Reshaping a minibinder against a Halomarina isomerase

Our target is the 1-(5-phosphoribosyl)-5-[(5-phosphoribosylamino)methylideneamino] imidazole-4-carboxamide isomerase of Halomarina: MFPTFEVVPAVDVQDGQVVQLVGGERGTGKRYGDPVEAAQRWVEAGARTLHLVDLDGAFEGERANADAIAAVVDAVDVPVQMGGGIRTAADARVLLDAGVDRVILGTAAVETPDIVADLSADYPEGVLVSLDAKGGEVVVSGWTEGTGLDPAEAAERYADLGAVGILFTDVDVEGQLEGVRTDPVRRLVEATSIPVVASGGVATLDDVRALRETGAAAVVVGTALYEGRFTLADAMDA

We start from this 82-residue minibinder: PTIEERLRDEEFREKVREDIKEFLERFVENGGKENDYFAFIVGFGHEMKEKYGLTITEARILLKDFRPNMRRYYEEYFEENR

Computed backbone of the complex, before any changes:
Amino acid sequence: MFPTFEVVPAVDVQDGQVVQLVGGERGTGKRYGDPVEAAQRWVEAGARTLHLVDLDGAFEGERANADAIAAVVDAVDVPVQMGGGIRTAADARVLLDAGVDRVILGTAAVETPDIVADLSADYPEGVLVSLDAKGGEVVVSGWTEGTGLDPAEAAERYADLGAVGILFTDVDVEGQLEGVRTDPVRRLVEATSIPVVASGGVATLDDVRALRETGAAAVVVGTALYEGRFTLADAMDA
Amino acid sequence: PTIEERLRDEEFREKVREDIKEFLERFVENGGKENDYFAFIVGFGHEMKEKYGLTITEARILLKDFRPNMRRYYEEYFEENR
Repeated sequence: MFPTFEVVPAVDVQDGQVVQLVGGERGTGKRYGDPVEAAQRWVEAGARTLHLVDLDGAFEGERANADAIAAVVDAVDVPVQMGGGIRTAADARVLLDAGVDRVILGTAAVETPDIVADLSADYPEGVLVSLDAKGGEVVVSGWTEGTGLDPAEAAERYADLGAVGILFTDVDVEGQLEGVRTDPVRRLVEATSIPVVASGGVATLDDVRALRETGAAAVVVGTALYEGRFTLADAMDA
Repeated sequence: PTIEERLRDEEFREKVREDIKEFLERFVENGGKENDYFAFIVGFGHEMKEKYGLTITEARILLKDFRPNMRRYYEEYFEENR
């Protein structure tokens, strides 16, 4: 996964539309149209992986955007990783069997770590674990509950369970275009042998460069790309 | 032979294309609707796994290779039967 550094465009879906939320808060942000068109545009621009989130699933706990997800998977030939509302091994298996390349487990992995091992046994390249951090601790339940877990210690345990990477989201900067924090990402990269994918706060090419310099294998970028603050091509060359 | 080697065999590929059409017929006979495409993909993958004795990984590789055929046959079927 990520043999060379990648910038991964985010395609967050709400009510069948591409949306970029402000601070991860439901009911905020702008709509950017059809998910399939957005996905195809990013691939044409050079994306080598797409990051999908089912925002309705994440907030409501049900798989709400199955048609849009299937349409995106059909429309592109690059790997698709996907999160949002994946609460059980059965939910994850259905997505993987439908052609999603990697599922992203957050709260489910924290509450029931064995789900990571169970899925990785049958889908050895199929599981990312999302560690969302607020104030330096892992948070769950849509970022409303602290866990007291140190992200670096948690990442090593998930690597042992078979996760093929860690998605690290800095909750405090997500979707706000106010810059990035590199120390938490660097600590995580140094603590684990599996790839780290950074997410949150990217506003400029300097932010992309800073995250690349931490040793992150990839960076997920949403709002800055949709607002045209830089091109995907320039970000991948940063 | 690896799944990748099997997928280079045109005779095998033709068999899989026929399997898609046959499964689609049964899927619709069993109540599948035009907006059930997600269920069609998952169900076909499971049938291929069983029919050809594939691992989960092999079935997912096969499914990925045949996604264009599956989408096209699905759309053509429902257009012709409107």

The site is a mostly helical patch where the target's A66, V94, L95 and A98 form a nonpolar surface, bordered by the acidic D74, D97 and D101, with D122 and Y123 to one side. The binder's third helix presents Y37, F38, I41, V42 and H46, and its fourth presents I56, R60, K64, R67 and R71.

Every structure and every change in binding here comes from prediction, with nothing measured. Each mutant is made from the best design so far, the incumbent, and compared with it. Replacements are always in the binder.

We begin with L63Q/R71K, and predicted binding is improved. L63 only grazes the target's D97, whereas glutamine's amide makes a hydrogen bond to that residue's backbone. K71 still rests against the target's D74 but lacks the salt bridge arginine made. The new bond may outweigh that loss, though the replacements are not tested separately. Both carry forward.

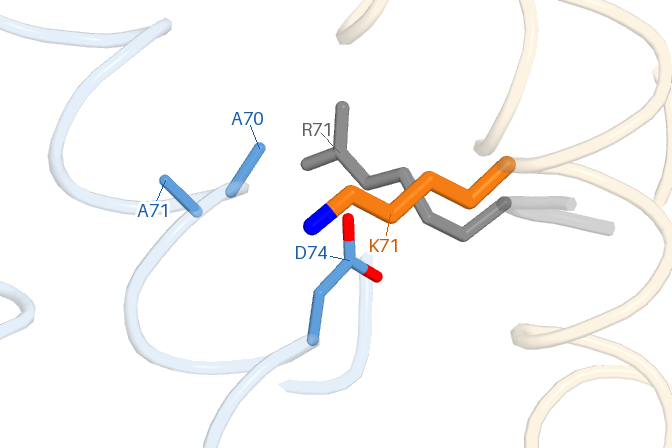
R71K beside the target's A70, A71 and D74, with the old side chain gray, the new one orange and target residues blue. Here and below, any dashes link polar atoms that lie close in one sampled model; a bond that most other predictions lack is treated as absent in the text.

N35F/K64E is predicted to bind much more weakly. In the incumbent, N35 brushes the target's D67 and K64 brushes its D101. The mutant has no reliable placement on the target, so we cannot read its contacts. Reversing a charge near an aspartate could cause repulsion, but the bulky phenylalanine may matter too.

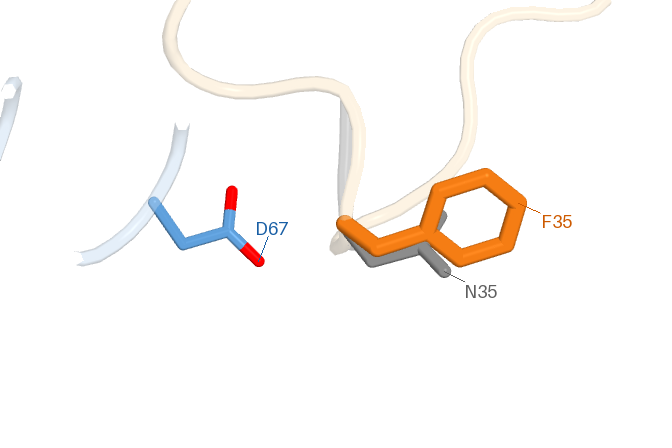
N35F near the target's D67, overlaid on the incumbent's pose.

With Q63I/R67W, predicted binding is sharply reduced, and the docking becomes uncertain. Isoleucine cannot make glutamine's side-chain bond to the backbone of the target's D97. Tryptophan removes an arginine that both pairs with the target's D74 and hydrogen-bonds to the backbone of A98. Either loss could be costly.

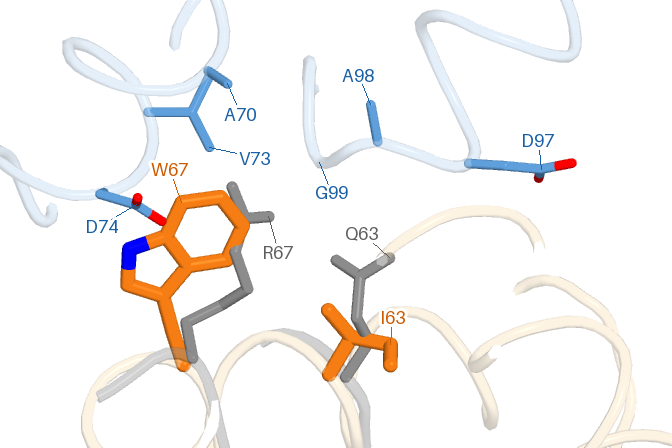
R67W and Q63I among the target's D74, D97 and A98, overlaid on the incumbent's pose.

R60L/K71E is predicted to be very harmful, leaving no dependable model of the complex. R60 normally bonds to the backbone of the target's L96 and V100 while lying against L96 and Y123. Leucine can offer packing but not those bonds, and glutamate at 71 would bring negative charge toward the target's D74.

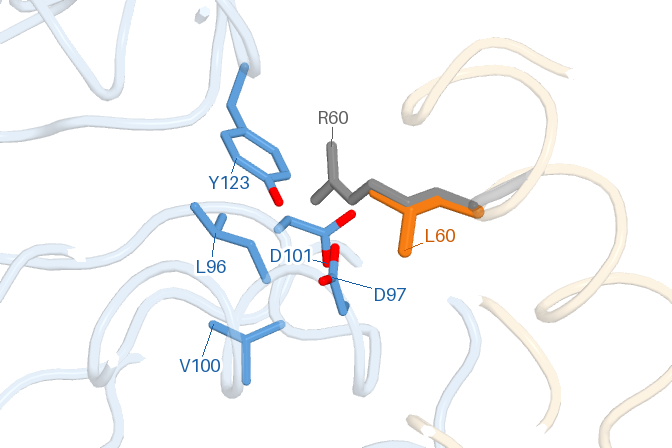
R60L by the target's L96, V100 and Y123, overlaid on the incumbent's pose.

For F38V/I56V, predicted binding falls a long way. F38 covers the target's A66, V94, L95 and A98, and I56 sits against its D122 and Y123. Both side chains shrink, which plausibly leaves gaps, but the mutant's position is too uncertain to show them.

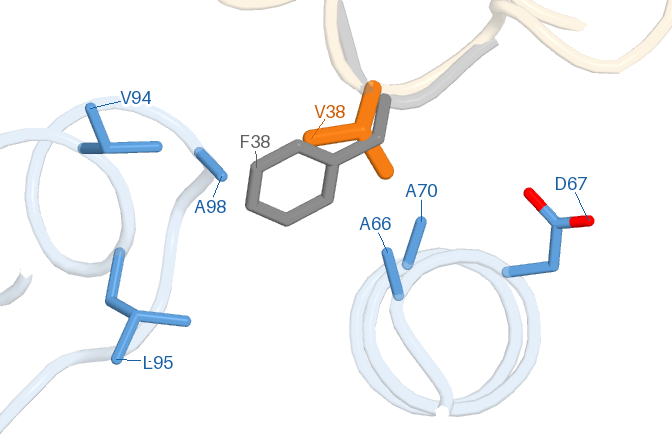
F38V facing the target's A66, V94, L95 and A98, overlaid on the incumbent's pose.

D36Q/K71R is predicted to bind more tightly. Arginine returns to 71 and recovers its salt bridge with the target's D74. Loop position 36 makes no lasting contact before or after, although shedding a negative charge near an acidic site might help. We cannot divide the credit, and the pair joins Q63 in the new incumbent.

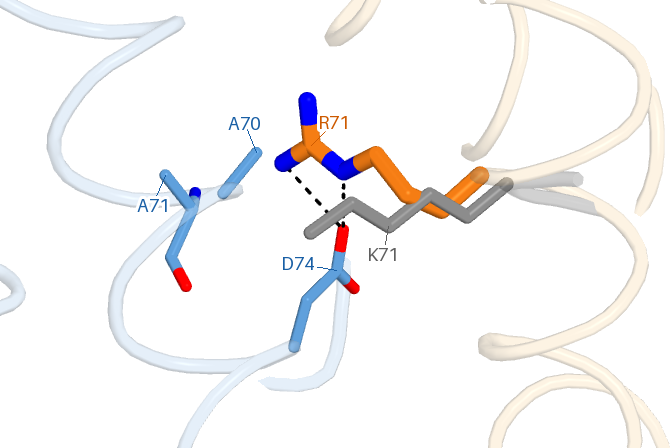
K71R next to the target's A70, A71 and D74.

Now take A39E, which is predicted to be helpful. Alanine has no consistent contact here, but the longer, negatively charged glutamate forms a salt bridge with the target's R63. Elsewhere, the binder's K64 gains a hydrogen bond to the backbone of the target's G99. Even a largely acidic site can apparently reward an acid aimed at a basic residue. We keep E39.

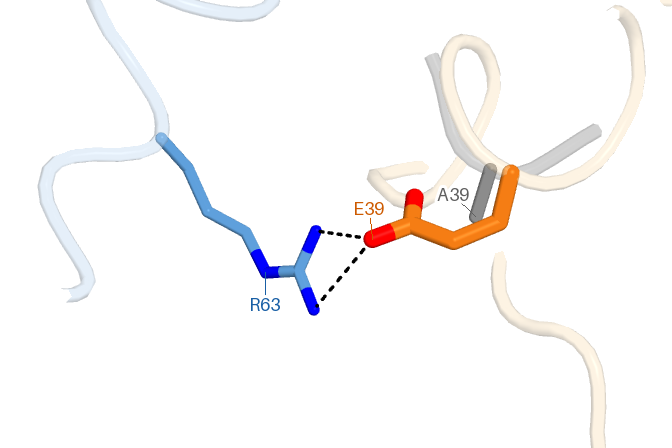
A39E and the target's R63.

F38L/I56Y reduces predicted binding greatly. Of the target residues that F38 covers, leucine retains only V94. Tyrosine at 56 meets the target's D122 and Y123 as isoleucine did, and the binder's R60 even gains a salt bridge with D101. The thinner packing at 38 is a suspect, but this pair alone cannot establish the cause.

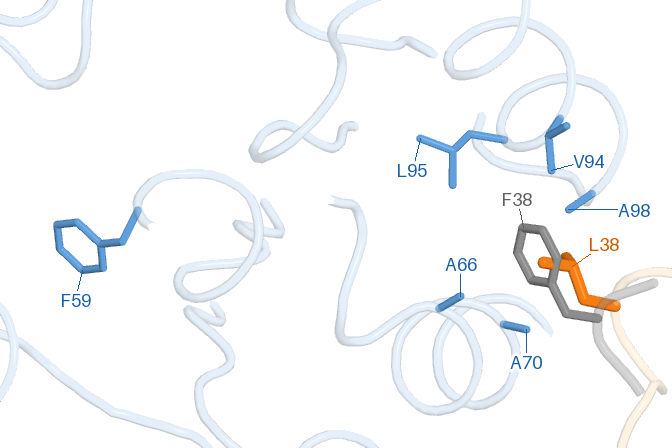
F38L with the target's A66, V94, L95 and A98.

N35S/I56E is also predicted to bind far more weakly, with no trustworthy pose. N35 has only glancing contact with the target's R63 and D67. At 56, a nonpolar side chain lying against the target's D122 and Y123 becomes an acid, so repulsion from D122 is a reasonable guess.

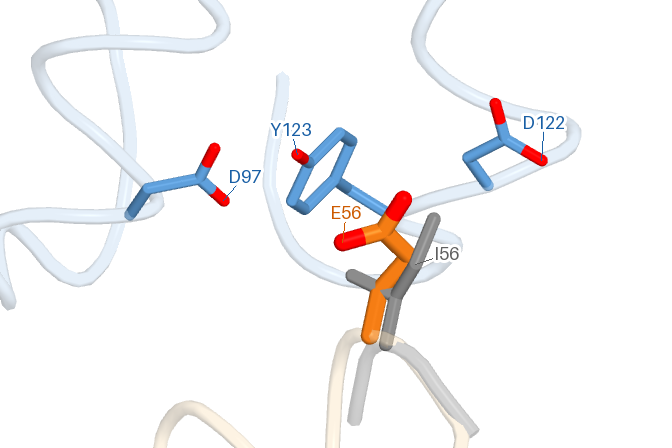
I56E near the target's D97, D122 and Y123.

R71N, on its own, is predicted to be strongly harmful. The arginine paired with the target's D74 gives way to a short, neutral amide, and the binder no longer docks convincingly. Since an earlier incumbent managed with lysine and no salt bridge, the requirement is probably a long, positive side chain.

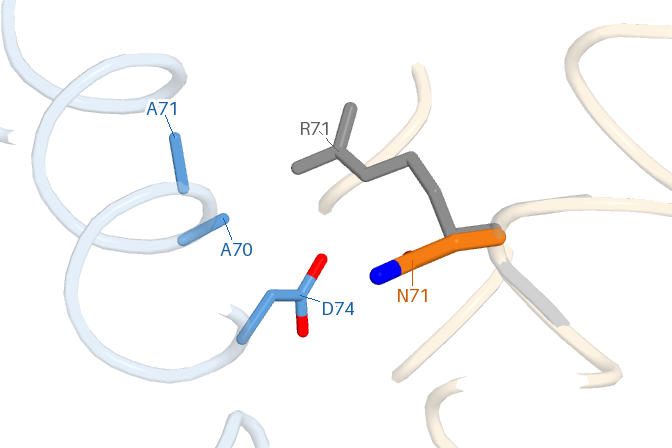
R71N by the target's A70, A71 and D74, overlaid on the incumbent's pose.

Under V42F, predicted binding drops steeply. Valine fits against the target's D97 and A98, while the phenylalanine mutant finds no settled position. The likely reading is that the helices lie too close here to admit a ring.

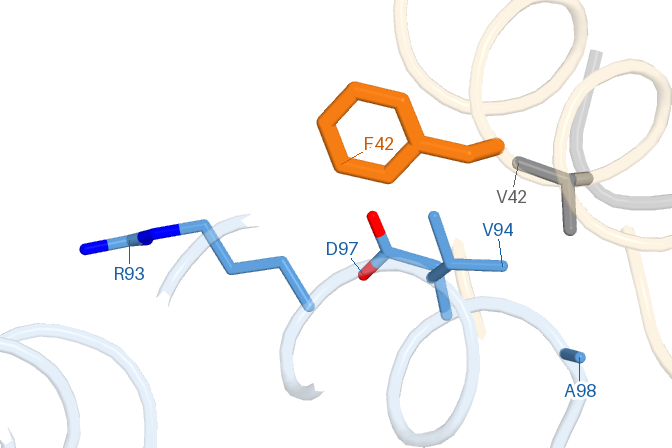
V42F with the target's V94, D97 and A98.

Next is F38L alone, and predicted binding is essentially unchanged. Leucine touches the target's A66 and A98 but gives up V94 and L95, and the binder's K64 loses its backbone bond to G99. The contacts don't explain why this costs so little. The result does shift suspicion in F38L/I56Y toward the tyrosine, or the combination. The incumbent keeps F38.

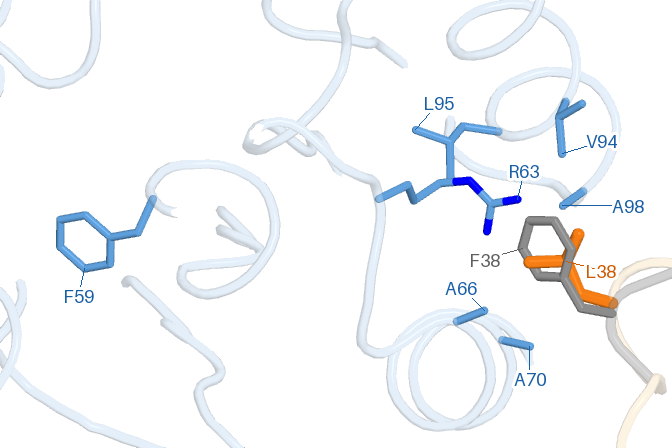
F38L amid the target's A66, V94, L95 and A98.

F38Y/H46E is predicted to weaken binding severely. Tyrosine keeps contact with the target's V94 and A98 but not A66 or L95, perhaps because its hydroxyl suits a nonpolar surface poorly. At 46, histidine's hydrogen bond to the target's D97 is exchanged for two negative charges close together. Both changes could contribute.

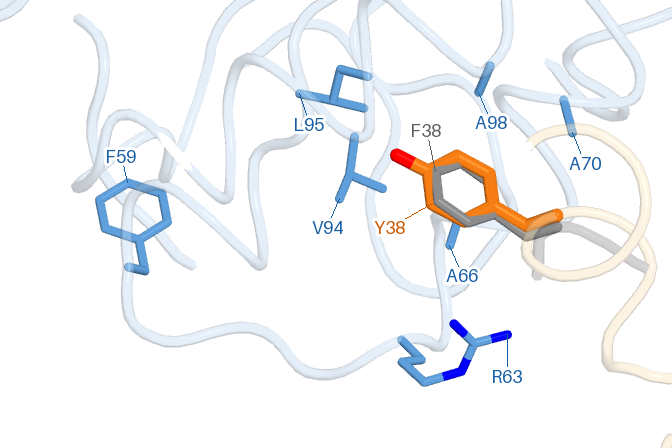
F38Y facing the target's A66, V94, L95 and A98.

With I56M/K64H, predicted binding is much reduced. Methionine preserves the contacts with the target's D122 and Y123. Histidine, shorter than lysine and mostly uncharged, loses both the salt bridge to the target's D101 and the backbone bond to G99. That points toward position 64 without clearing the methionine.

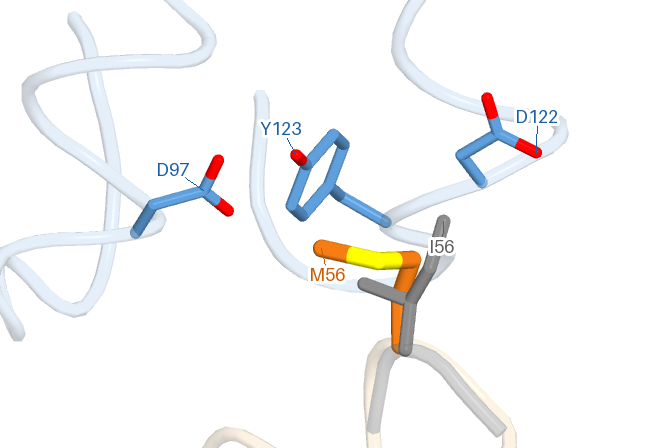
I56M beside the target's D122 and Y123.

The mutant I56V/R71Y is predicted to bind far more weakly. Valine still reaches the target's Y123 but not D122, and tyrosine merely skims D74 where arginine made a salt bridge. This fits a need for positive charge at 71, although the smaller valine may share the blame.

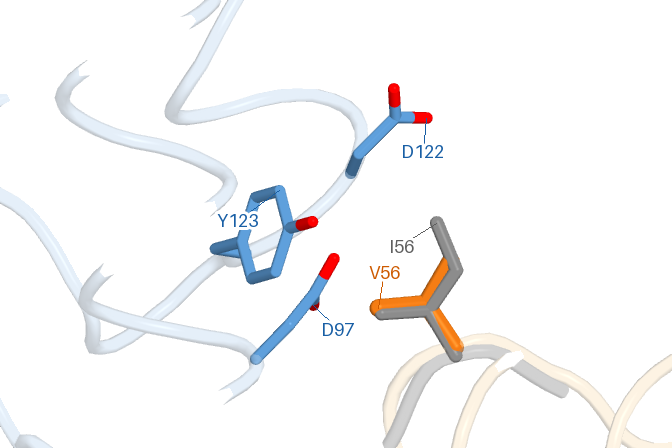
I56V near the target's D122 and Y123.

F38S/V42M takes a heavy toll on predicted binding, and no credible pose emerges. Small, polar serine would leave the target's nonpolar patch poorly covered, while methionine is longer than the valine that nestles against the target's D97 and A98. We may be seeing a hole and a crowded spot at once.

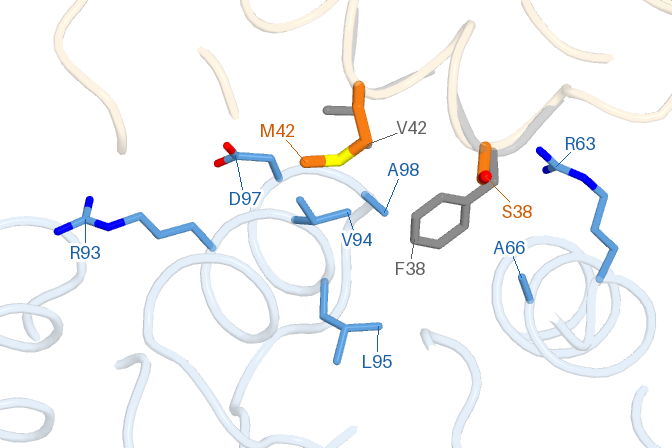
F38S and V42M by the target's V94, L95, D97 and A98, overlaid on the incumbent's pose.

Y37M is predicted to be highly damaging. Tyrosine lies against the target's A70 and D74 and hydrogen-bonds to D74. Methionine has neither ring nor hydroxyl, and the complex becomes uncertain, so we cannot say which feature matters more.

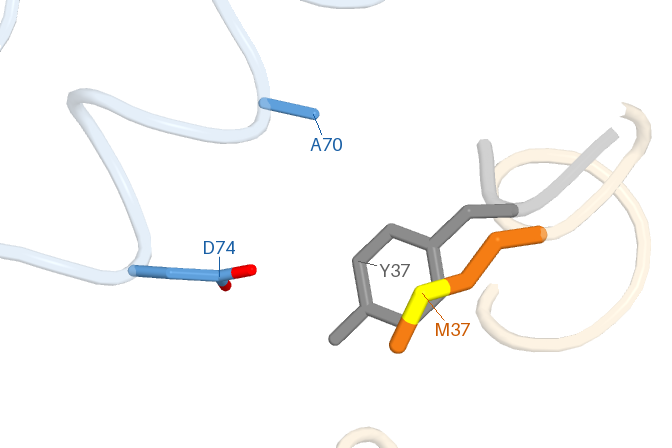
Y37M with the target's A70 and D74.

For I41V/K64L, predicted binding is again greatly reduced, without a clear docking arrangement. Valine trims the side chain that meets the target's A98, and leucine cannot make lysine's bonds to the target's G99 and D101. Every replacement of K64 fares badly, though each arrives with a second change.

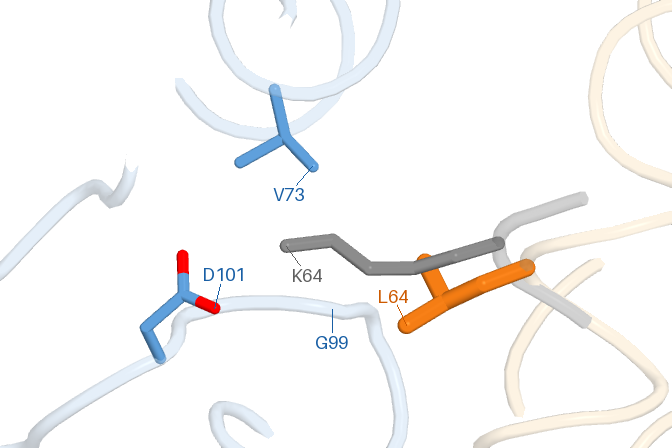
K64L near the target's V73, G99 and D101.

The best design is therefore the A39E incumbent, which differs from the start by D36Q/A39E/L63Q. It is predicted to bind much more tightly than the starting design, with a confidently modelled interface: PTIEERLRDEEFREKVREDIKEFLERFVENGGKENQYFEFIVGFGHEMKEKYGLTITEARILQKDFRPNMRRYYEEYFEENR

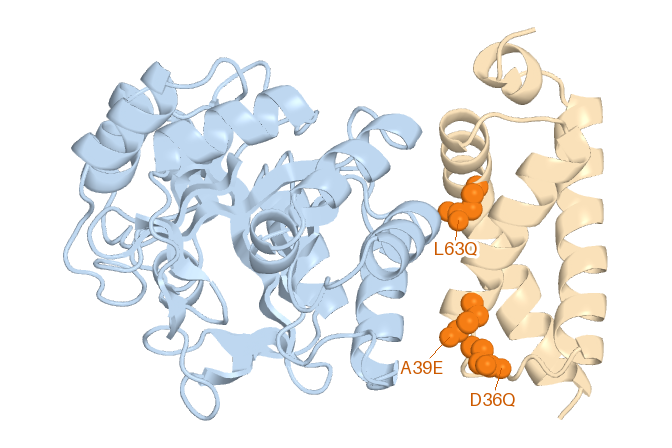
The final complex, with the target pale blue, the binder pale orange and side chains that differ from the start as orange spheres.

So what does this target want? The predictions favor a closely fitted nonpolar center, with the binder's F38, I41 and V42 gathered around the target's A98, and I56 against its Y123. Position 38 accepts leucine as well as phenylalanine, while 42 appears to need something small.

Around that center, they favor polar groups with specific partners. The binder's Y37, R67 and R71 converge on the target's D74, H46 meets D97, K64 meets D101, and E39 reaches the target's R63. The binder's R60, Q63, K64 and R67 also bond to the target's backbone between L96 and G99 or at neighboring V100, a job for long hydrogen-bond donors.

The clearest things to avoid, from single replacements, are a ring at 42, a short neutral residue at 71 and the loss of tyrosine at 37. With less certainty, since the evidence comes from pairs, the predictions also argue against acids facing the target's aspartates, changes to I56, and nonpolar substitutes for the binder's backbone-bonding residues.